# Design review: a nanobody against endoribonuclease L-PSP

A loop glutamate stood out in this site on endoribonuclease L-PSP from Burkholderiaceae: the starting nanobody engaged both its charged side chain and its backbone.

Target sequence: MIKRINPNARASQAVRYGDNFVTGGVVAEDMSEDIVGQTKQVLKVVDDLLADADLTKNNLTRIQIWLSDIANFEGMNSVYDKWVDGSEKPVRATVESKLAHPGYLIEIQAFAYTG

Starting nanobody: QVQLQESGGGLVQAGGSLTLSCAVSGLTFSSYSFGWFRQAPGKEREFVAAISRFKGRTYYTDSVKGRFTISRDNAKNTVFLQMNSLKPEDTAVYYCAAAFSLPAILLYLEEEYNYWGQGTQVTVSS

Predicted complex (target, then binder):
């Protein structure tokens, strides 16, 4: 069974399928902020999506991170490391890539498992 | 079940004021951005204003800047549109809409919103 979370005309913000959960690509709502601010916004959305599915960070299996500039790696980690502190750690991949708008510094897609 | 219920519409003289309200239920109010759209007879629905869940930042179409103010009350789960200095060209059905975590540059696009109200009529007579 597939449950679609907050669908609009183009996409769902997350999908639950069996014991699996996946978010769409999450970017900052306010891209005027620096890498620290944008990362906080993105991880807050991931937290909210997990909570809507009755999941926590301990359910995370995989985190995919795209940075528009790899020089932002340390700034991103300064937020991410605090965010995962005290929970089970997912696998993680971080790469540089152009994003859908030049103002986006980071995009994250999260994957979780319930059982 | 998510519900958005607009109220406060009506007939008003040009230069007058109205406050529209949008009561929201069935969702976690603080997780959503909200927008107001309007549709005049025979025209496409158009963006009016939006308020982001991030820091409550507000956005307006050019024709209403300085006259309209969008706000939200998280304690009452209600979105407001204060409309001042109304003009006959503001006559339309006004719709409230909700979007989960929508980037600010997309707030003007109606297809990005997840939930919609039924609309409330505003008529501005000259």
């Amino acid at each position: 069974m597939i449950k679609r979370i907050n669908p609009n005309a183009r996409a769902s913000q997350a999908v639950r399928y069996g014991d699996n959960f996946v978010t769409g690509g999450v970017v900052a709502e306010d891209m005027s902020e620096d890498i620290v601010g944008q990362t906080k916004q993105v991880l807050k959305v991931v937290d909210d999506l997990l909570a809507d599915a009755d999941l926590t960070k301990n359910n995370l299996t995989r985190i995919q991170i795209w940075l528009s500039d790899i020089a932002n790696f340390e700034g991103m980690n300064s937020v991410y490391d605090k965010w995962v502190d005290g929970s089970e750690k997912p696998v993680r991949a971080t790469v540089e890539s152009k994003l859908a708008h030049p103002g986006y510094l980071i995009e994250i897609q999260a994957f979780a498992y319930t059982g | 079940q998510v519900q958005l219920q607009e109220s406060g519409g009506g007939l008003v003289q040009a230069g007058g004021s109205l406050t529209l309200s949008c009561a929201v239920s069935g969702l976690t109010f603080s997780s959503y951005s909200f927008g107001w759209f309007r549709q005049a007879p025979g025209k496409e629905r158009e963006f009016v204003a939006a308020i982001s869940r991030f820091k409550g930042r507000t956005y307006y179409t050019d024709s209403v800047k300085g006259r309209f103010t969008i706000s939200r009350d998280n304690a009452k789960n209600t979105v407001f549109l204060q409309m001042n200095s109304l003009k006959p060209e503001d006559t339309a059905v006004y719709y409230c809409a909700a979007a989960f975590s929508l980037p600010a540059i997309l707030l003007y696009l109606e297809e990005e919103y997840n939930y919609w109200g039924q609309g409330t009529q505003v008529t501005v007579s000259s």

That glutamate, target E29, met the binder's CDR2 and CDR3 loops. The site also included the target's acidic D30 and E33, a helix bearing D48 and L49, and a polar loop running from N6 to R10. All structures and binding effects described here were computed, and none was measured in a laboratory. Each step modified the incumbent, the best design up to that point.

## Step 1: N114L

Binder N114, in CDR3, lay against target N6 and hydrogen-bonded to the backbone of N6 and P7. The prediction for N114L read as a loss in affinity. The variant had no dependable pose. Leucine's side chain cannot form hydrogen bonds, which probably made it a poor partner for this polar loop.

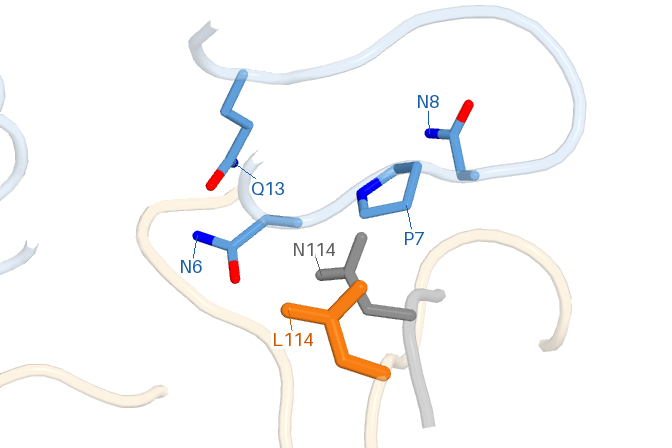
N114L beside target N6, P7, N8 and Q13, with the old side chain gray, the new one orange and target residues blue. Throughout, dashed lines are the polar contacts of just the one model drawn; the text follows the consensus of the predictions, so the two can differ.

## Step 2: L102Y

Binder L102, in CDR3, only grazed target E29. With tyrosine there, the nanobody was predicted to bind more loosely than the incumbent. Its placement was uncertain, though the larger ring may have been hard to accommodate.

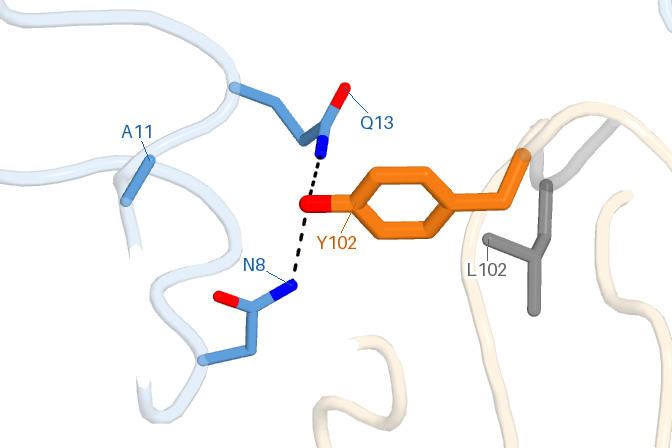
L102Y with target N8, A11 and Q13.

## Step 3: S101V+I105L

In CDR3, S101 hydrogen-bonded to target E29 and touched V45, while binder I105 rested on target M31, H101 and Y104. The modelled interface for the pair was worse than the incumbent's. No reliable contacts emerged. Losing the serine hydroxyl could have mattered, but the two replacements were not separated.

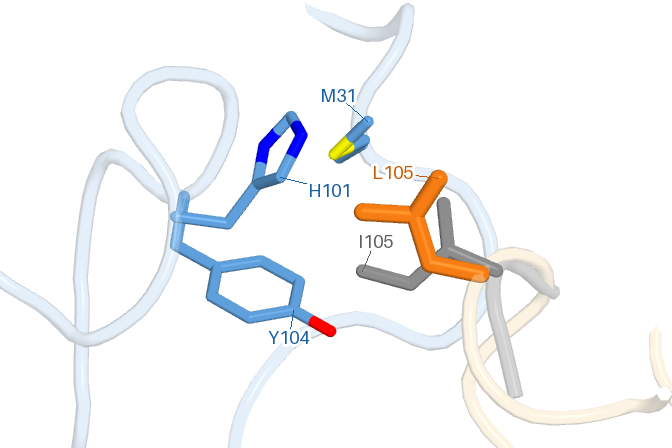
I105L with target M31, H101 and Y104.

## Step 4: R53Y

Binder R53, in CDR2, formed salt bridges with target E29 and D48, despite the like charge of K44 nearby. Tyrosine made the nanobody bind worse in the prediction. The complex was poorly defined, but a neutral ring cannot supply those bridges, which presumably outweighed any relief from repulsion.

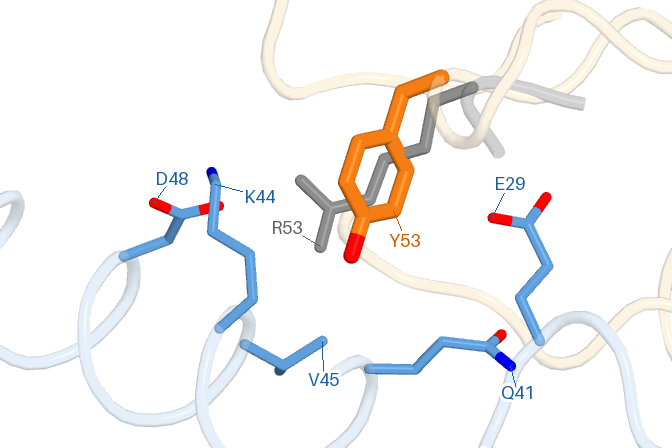
R53Y among target E29, Q41, K44, V45 and D48.

## Step 5: S52R

Binder S52, in CDR2, made marginal contact with target E29. As long as it carried S52R, the binder was expected to underperform the incumbent. No trustworthy pose resulted. A positive charge might suit this acidic loop, so arginine's size seemed the likelier problem.

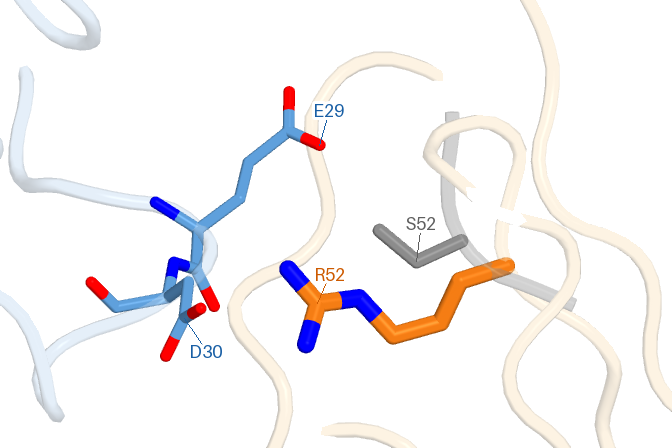
S52R near target E29 and D30.

## Step 6: P103Y+A104G

In CDR3, P103 sat against target V27, and binder A104 shared a backbone-to-backbone hydrogen bond with target E29. The computed verdict was a probable drop in affinity. The variant could not be placed with confidence. Removing proline while adding glycine may have made the loop too flexible.

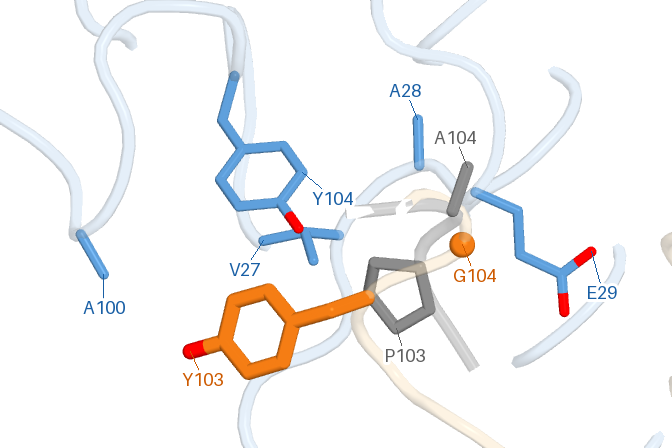
P103Y+A104G with target V27, A28, E29, A100 and Y104.

## Step 7: K55R

Binder K55, in CDR2, formed a salt bridge with target E33. The arginine version was predicted to bind about as tightly as the incumbent and was not adopted. R55 made the same bridge, suggesting that either positive side chain served.

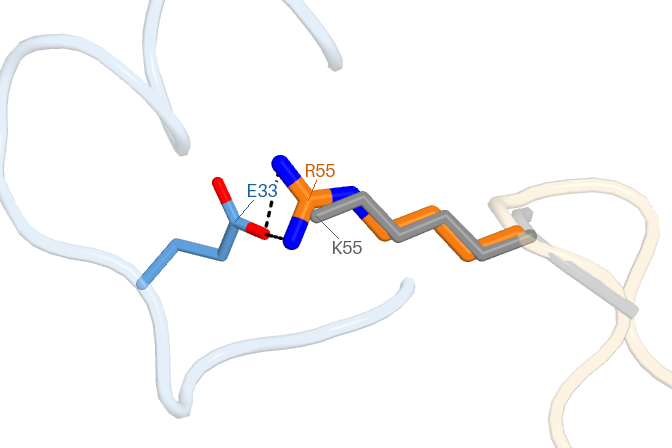
K55R beside target E33.

## Step 8: E111T

Binder E111, in CDR3, brushed target N8, A9 and R10. The predicted interface with threonine was roughly equal to the incumbent's, so E111 stayed. T111 packed against target A9 and made a backbone-to-backbone hydrogen bond with it. The contacts did not explain why this brought no gain.

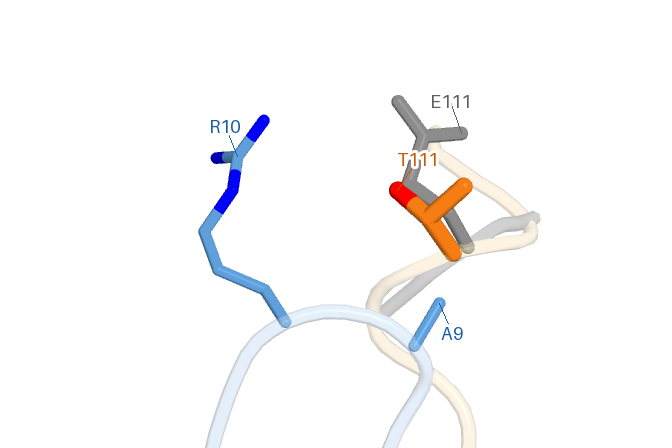
E111T beside target A9 and R10.

## Step 9: F100T+L102N

In CDR3, F100 packed against target N6, Q13, D48 and L49, and its backbone hydrogen-bonded to Q13. Binder L102 skimmed target E29. Together the replacements worsened predicted binding. No pose was dependable. Trading a broad ring for small threonine plausibly cost packing, although L102N may have contributed.

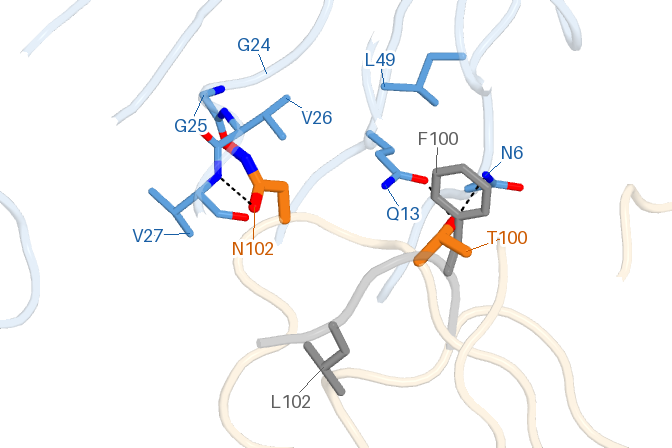
F100T+L102N with target N6, Q13, G24, G25, V26, V27 and L49.

## Step 10: Y113K

Binder Y113, in CDR3, scarcely reached target N8. With lysine included, the binder was expected to fall behind the incumbent. Its pose was unresolved, and so slight an original contact did not explain the loss. The ring may have supported the nanobody's own loop.

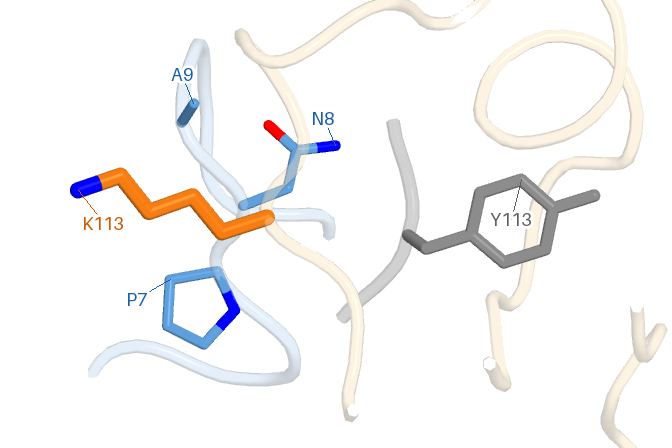
Y113K laid onto the earlier design's pose, near target P7, N8 and A9.

## Step 11: Y32K+F100V+L102F

Binder Y32, in CDR1, hydrogen-bonded to target N6. Binder F100 lay among target N6, Q13, D48 and L49, and binder L102 grazed target E29. The prediction pointed to a loss in affinity, leaving the starting design as incumbent. No credible pose emerged. Shrinking residue 100 was again a possible cause, confounded by the other replacements.

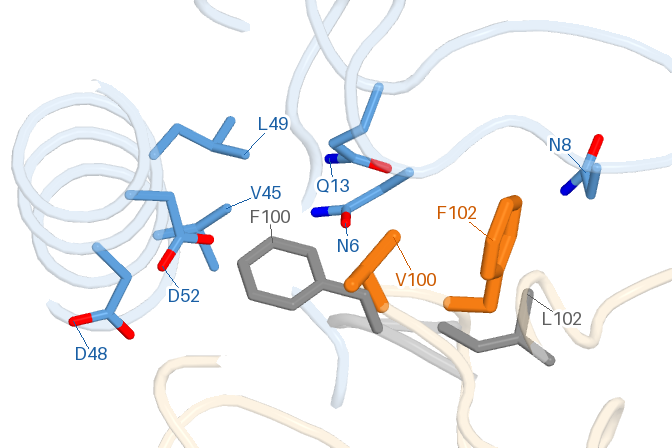
F100V+L102F with target N6, N8, Q13, V45, D48, L49 and D52.

## Step 12: S31H+F100Y

Binder S31, in CDR1, hardly touched target D48, while binder F100 packed on that helix at D48 and L49, as well as on target N6 and Q13. The resulting nanobody was predicted to bind far more tightly and became the incumbent.

Binder H31 packed against target D48 and hydrogen-bonded to D52. Binder Y100 kept the packing on target Q13, D48 and L49, adding hydrogen bonds to D52 and to the backbone of D48 and L49. Binder F54 also gained contact with target V45. Rings bearing polar groups probably suited this helix because they could both cover its surface and bond to its oxygens. Neither replacement was tested alone.

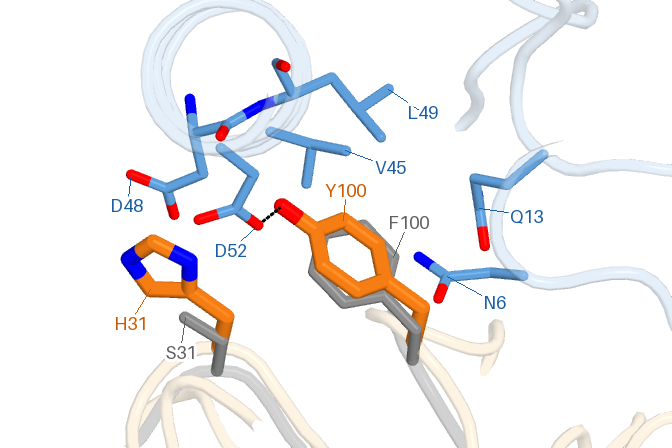
S31H+F100Y with target N6, Q13, V45, D48, L49 and D52.

## Step 13: Y32F+R57K+E112Q

Binder Y32 hydrogen-bonded to target N6, and R57 in CDR2 formed a salt bridge with target D30. In CDR3, E112 bridged to target R10 and bonded through its backbone to target N8. These replacements improved predicted binding and were all carried forward.

Binder F32 now packed on target N6, and binder K57 kept its bridge. Binder Q112 retained only the backbone bond to target N8, while neighbouring E111 gained one too. The contacts did not clearly explain the improvement, but the two lost interactions appeared dispensable.

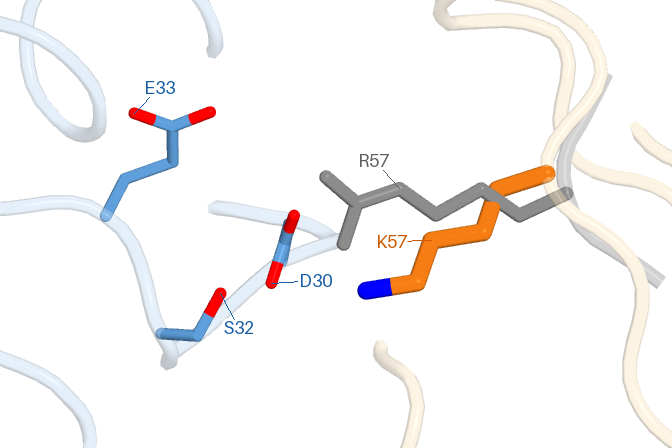
R57K with target D30, S32 and E33.

## Step 14: S52Y+K57E+L102F

In this incumbent, binder S52 and the L102 backbone both hydrogen-bonded to target E29, and binder K57 paired with target D30. Carrying all three replacements, the binder was expected to trail the incumbent by a wide margin.

Binder Y52 lay against target E29 and bonded to its backbone, while binder F102 made only glancing contacts. Binder E57 put a negative charge beside target D30. Elsewhere in the binder, R53 and K55 gained salt bridges, but S33 lost its bond to target E29 and Y100 its bond to the target's D48 backbone. Repulsion and crowding were both plausible causes.

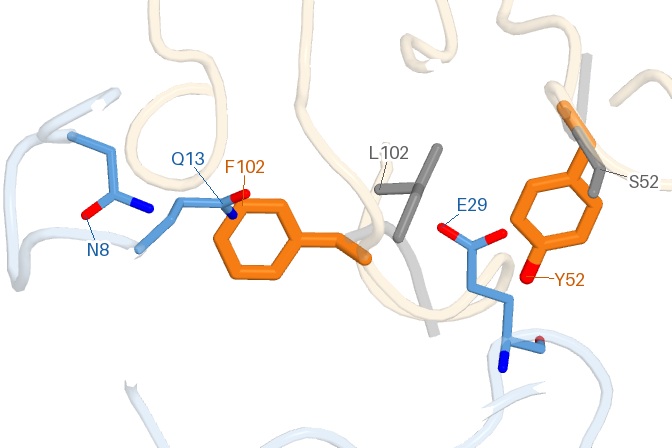
S52Y+L102F with target N8, Q13 and E29.

## Step 15: F32I+S101K+L106G

Binder F32 rested on target N6. In CDR3, S101 now only brushed target Q13, V27 and E29, and binder L106 grazed target Y104. The prediction read as a large loss in affinity. No pose could be trusted. Lysine may have been too long for position 101, or glycine may have loosened the loop.

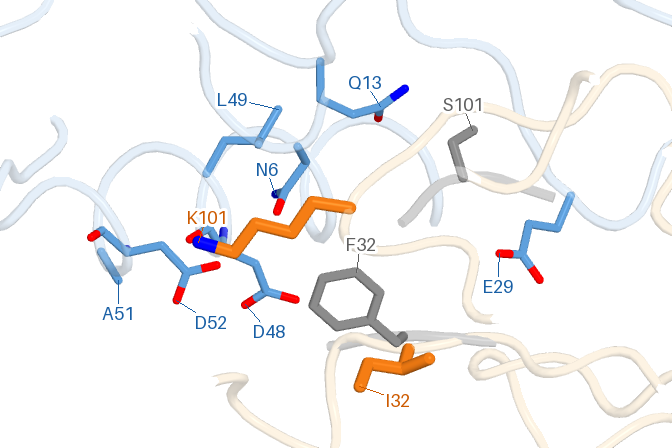
F32I+S101K laid onto the earlier design's pose, with target N6, Q13, E29, D48, L49, A51 and D52.

## Step 16: I105P

Binder I105 lay against target M31 and H101 in this incumbent. The proline version was predicted to be a tighter binder and took its place. P105 kept both contacts and also reached target Y104. Binder K57 gained packing on target D30, while binder Y100 lost packing on target D48 and binder E111 lost a bridge to target R10. Proline's compact ring may have fitted this largely nonpolar patch while stiffening CDR3.

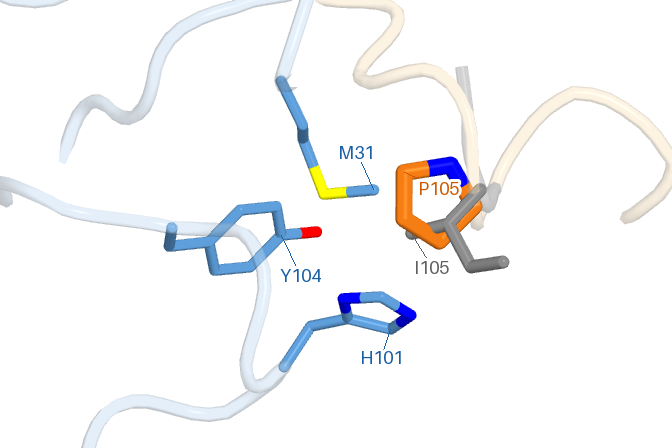
I105P with target M31, H101 and Y104.

## Step 17: Y100V+S101I+P105Q

Binder Y100 packed on target Q13, V45 and L49 and hydrogen-bonded to the helix. Binder S101 made only light contacts, and P105 covered target M31, H101 and Y104. The modelled interface was worse than that of the incumbent, which was retained.

Binder V100 kept only target Q13. Binder I101 packed on target Q13, V26 and V45, and binder Q105 held its patch and added a hydrogen bond to target Y104. These gains apparently did not offset the losses, which included tyrosine's hydrogen bonds and the contact of binder P103 with target V27.

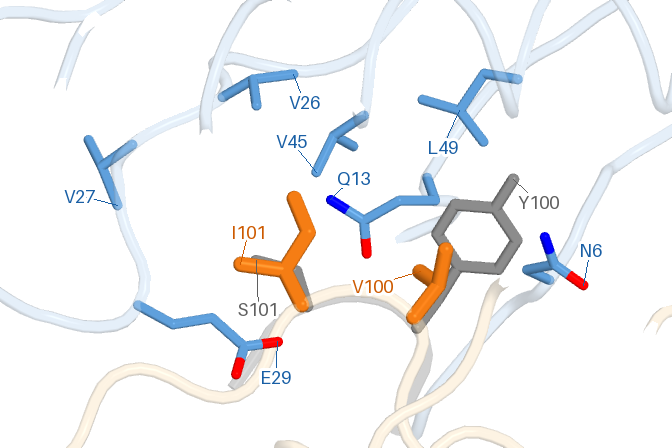
Y100V+S101I with target N6, Q13, V26, V27, E29, V45 and L49.

## The resulting design

The best design came from step 16 and carried S31H+Y32F+R57K+F100Y+I105P+E112Q. It was predicted to bind far better than the start, with a confidently modelled interface.

Final sequence: QVQLQESGGGLVQAGGSLTLSCAVSGLTFSHFSFGWFRQAPGKEREFVAAISRFKGKTYYTDSVKGRFTISRDNAKNTVFLQMNSLKPEDTAVYYCAAAYSLPAPLLYLEEQYNYWGQGTQVTVSS

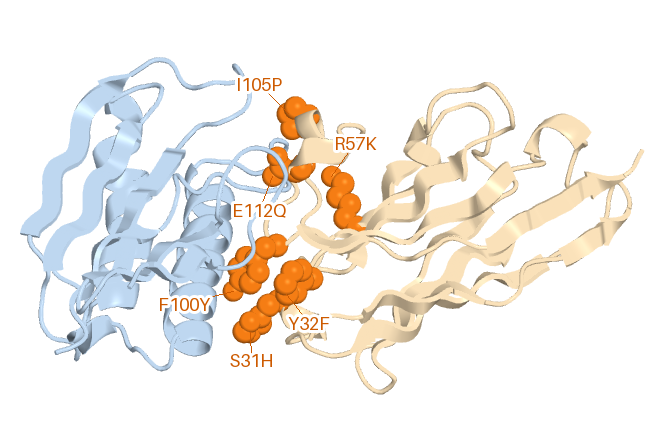
The whole final complex, with the target pale blue, the binder pale orange and side chains that differ from the start as orange spheres.

## What this target wants

At the target helix, the predictions favored rings that could also hydrogen-bond: binder H31 and Y100, introduced together, both reached target D52. Around target E29 and D30, they favored small S52 and positive charge at binder positions 53 and 57, supported by binder S33, aromatic F54 and the backbones of L102 and A104. Compact prolines at binder 103 and 105 suited target V27, M31, H101 and Y104, while binder N114 and Y115 supplied hydrogen bonds at target N6.

Taken singly, N114L, L102Y, R53Y, S52R and Y113K were all disfavored, so even lightly contacting positions were not free to change. On the weaker evidence of combined replacements, the predictions also argued against shrinking binder residue 100, enlarging 101, adding glycine to CDR3 or placing an acid opposite target D30.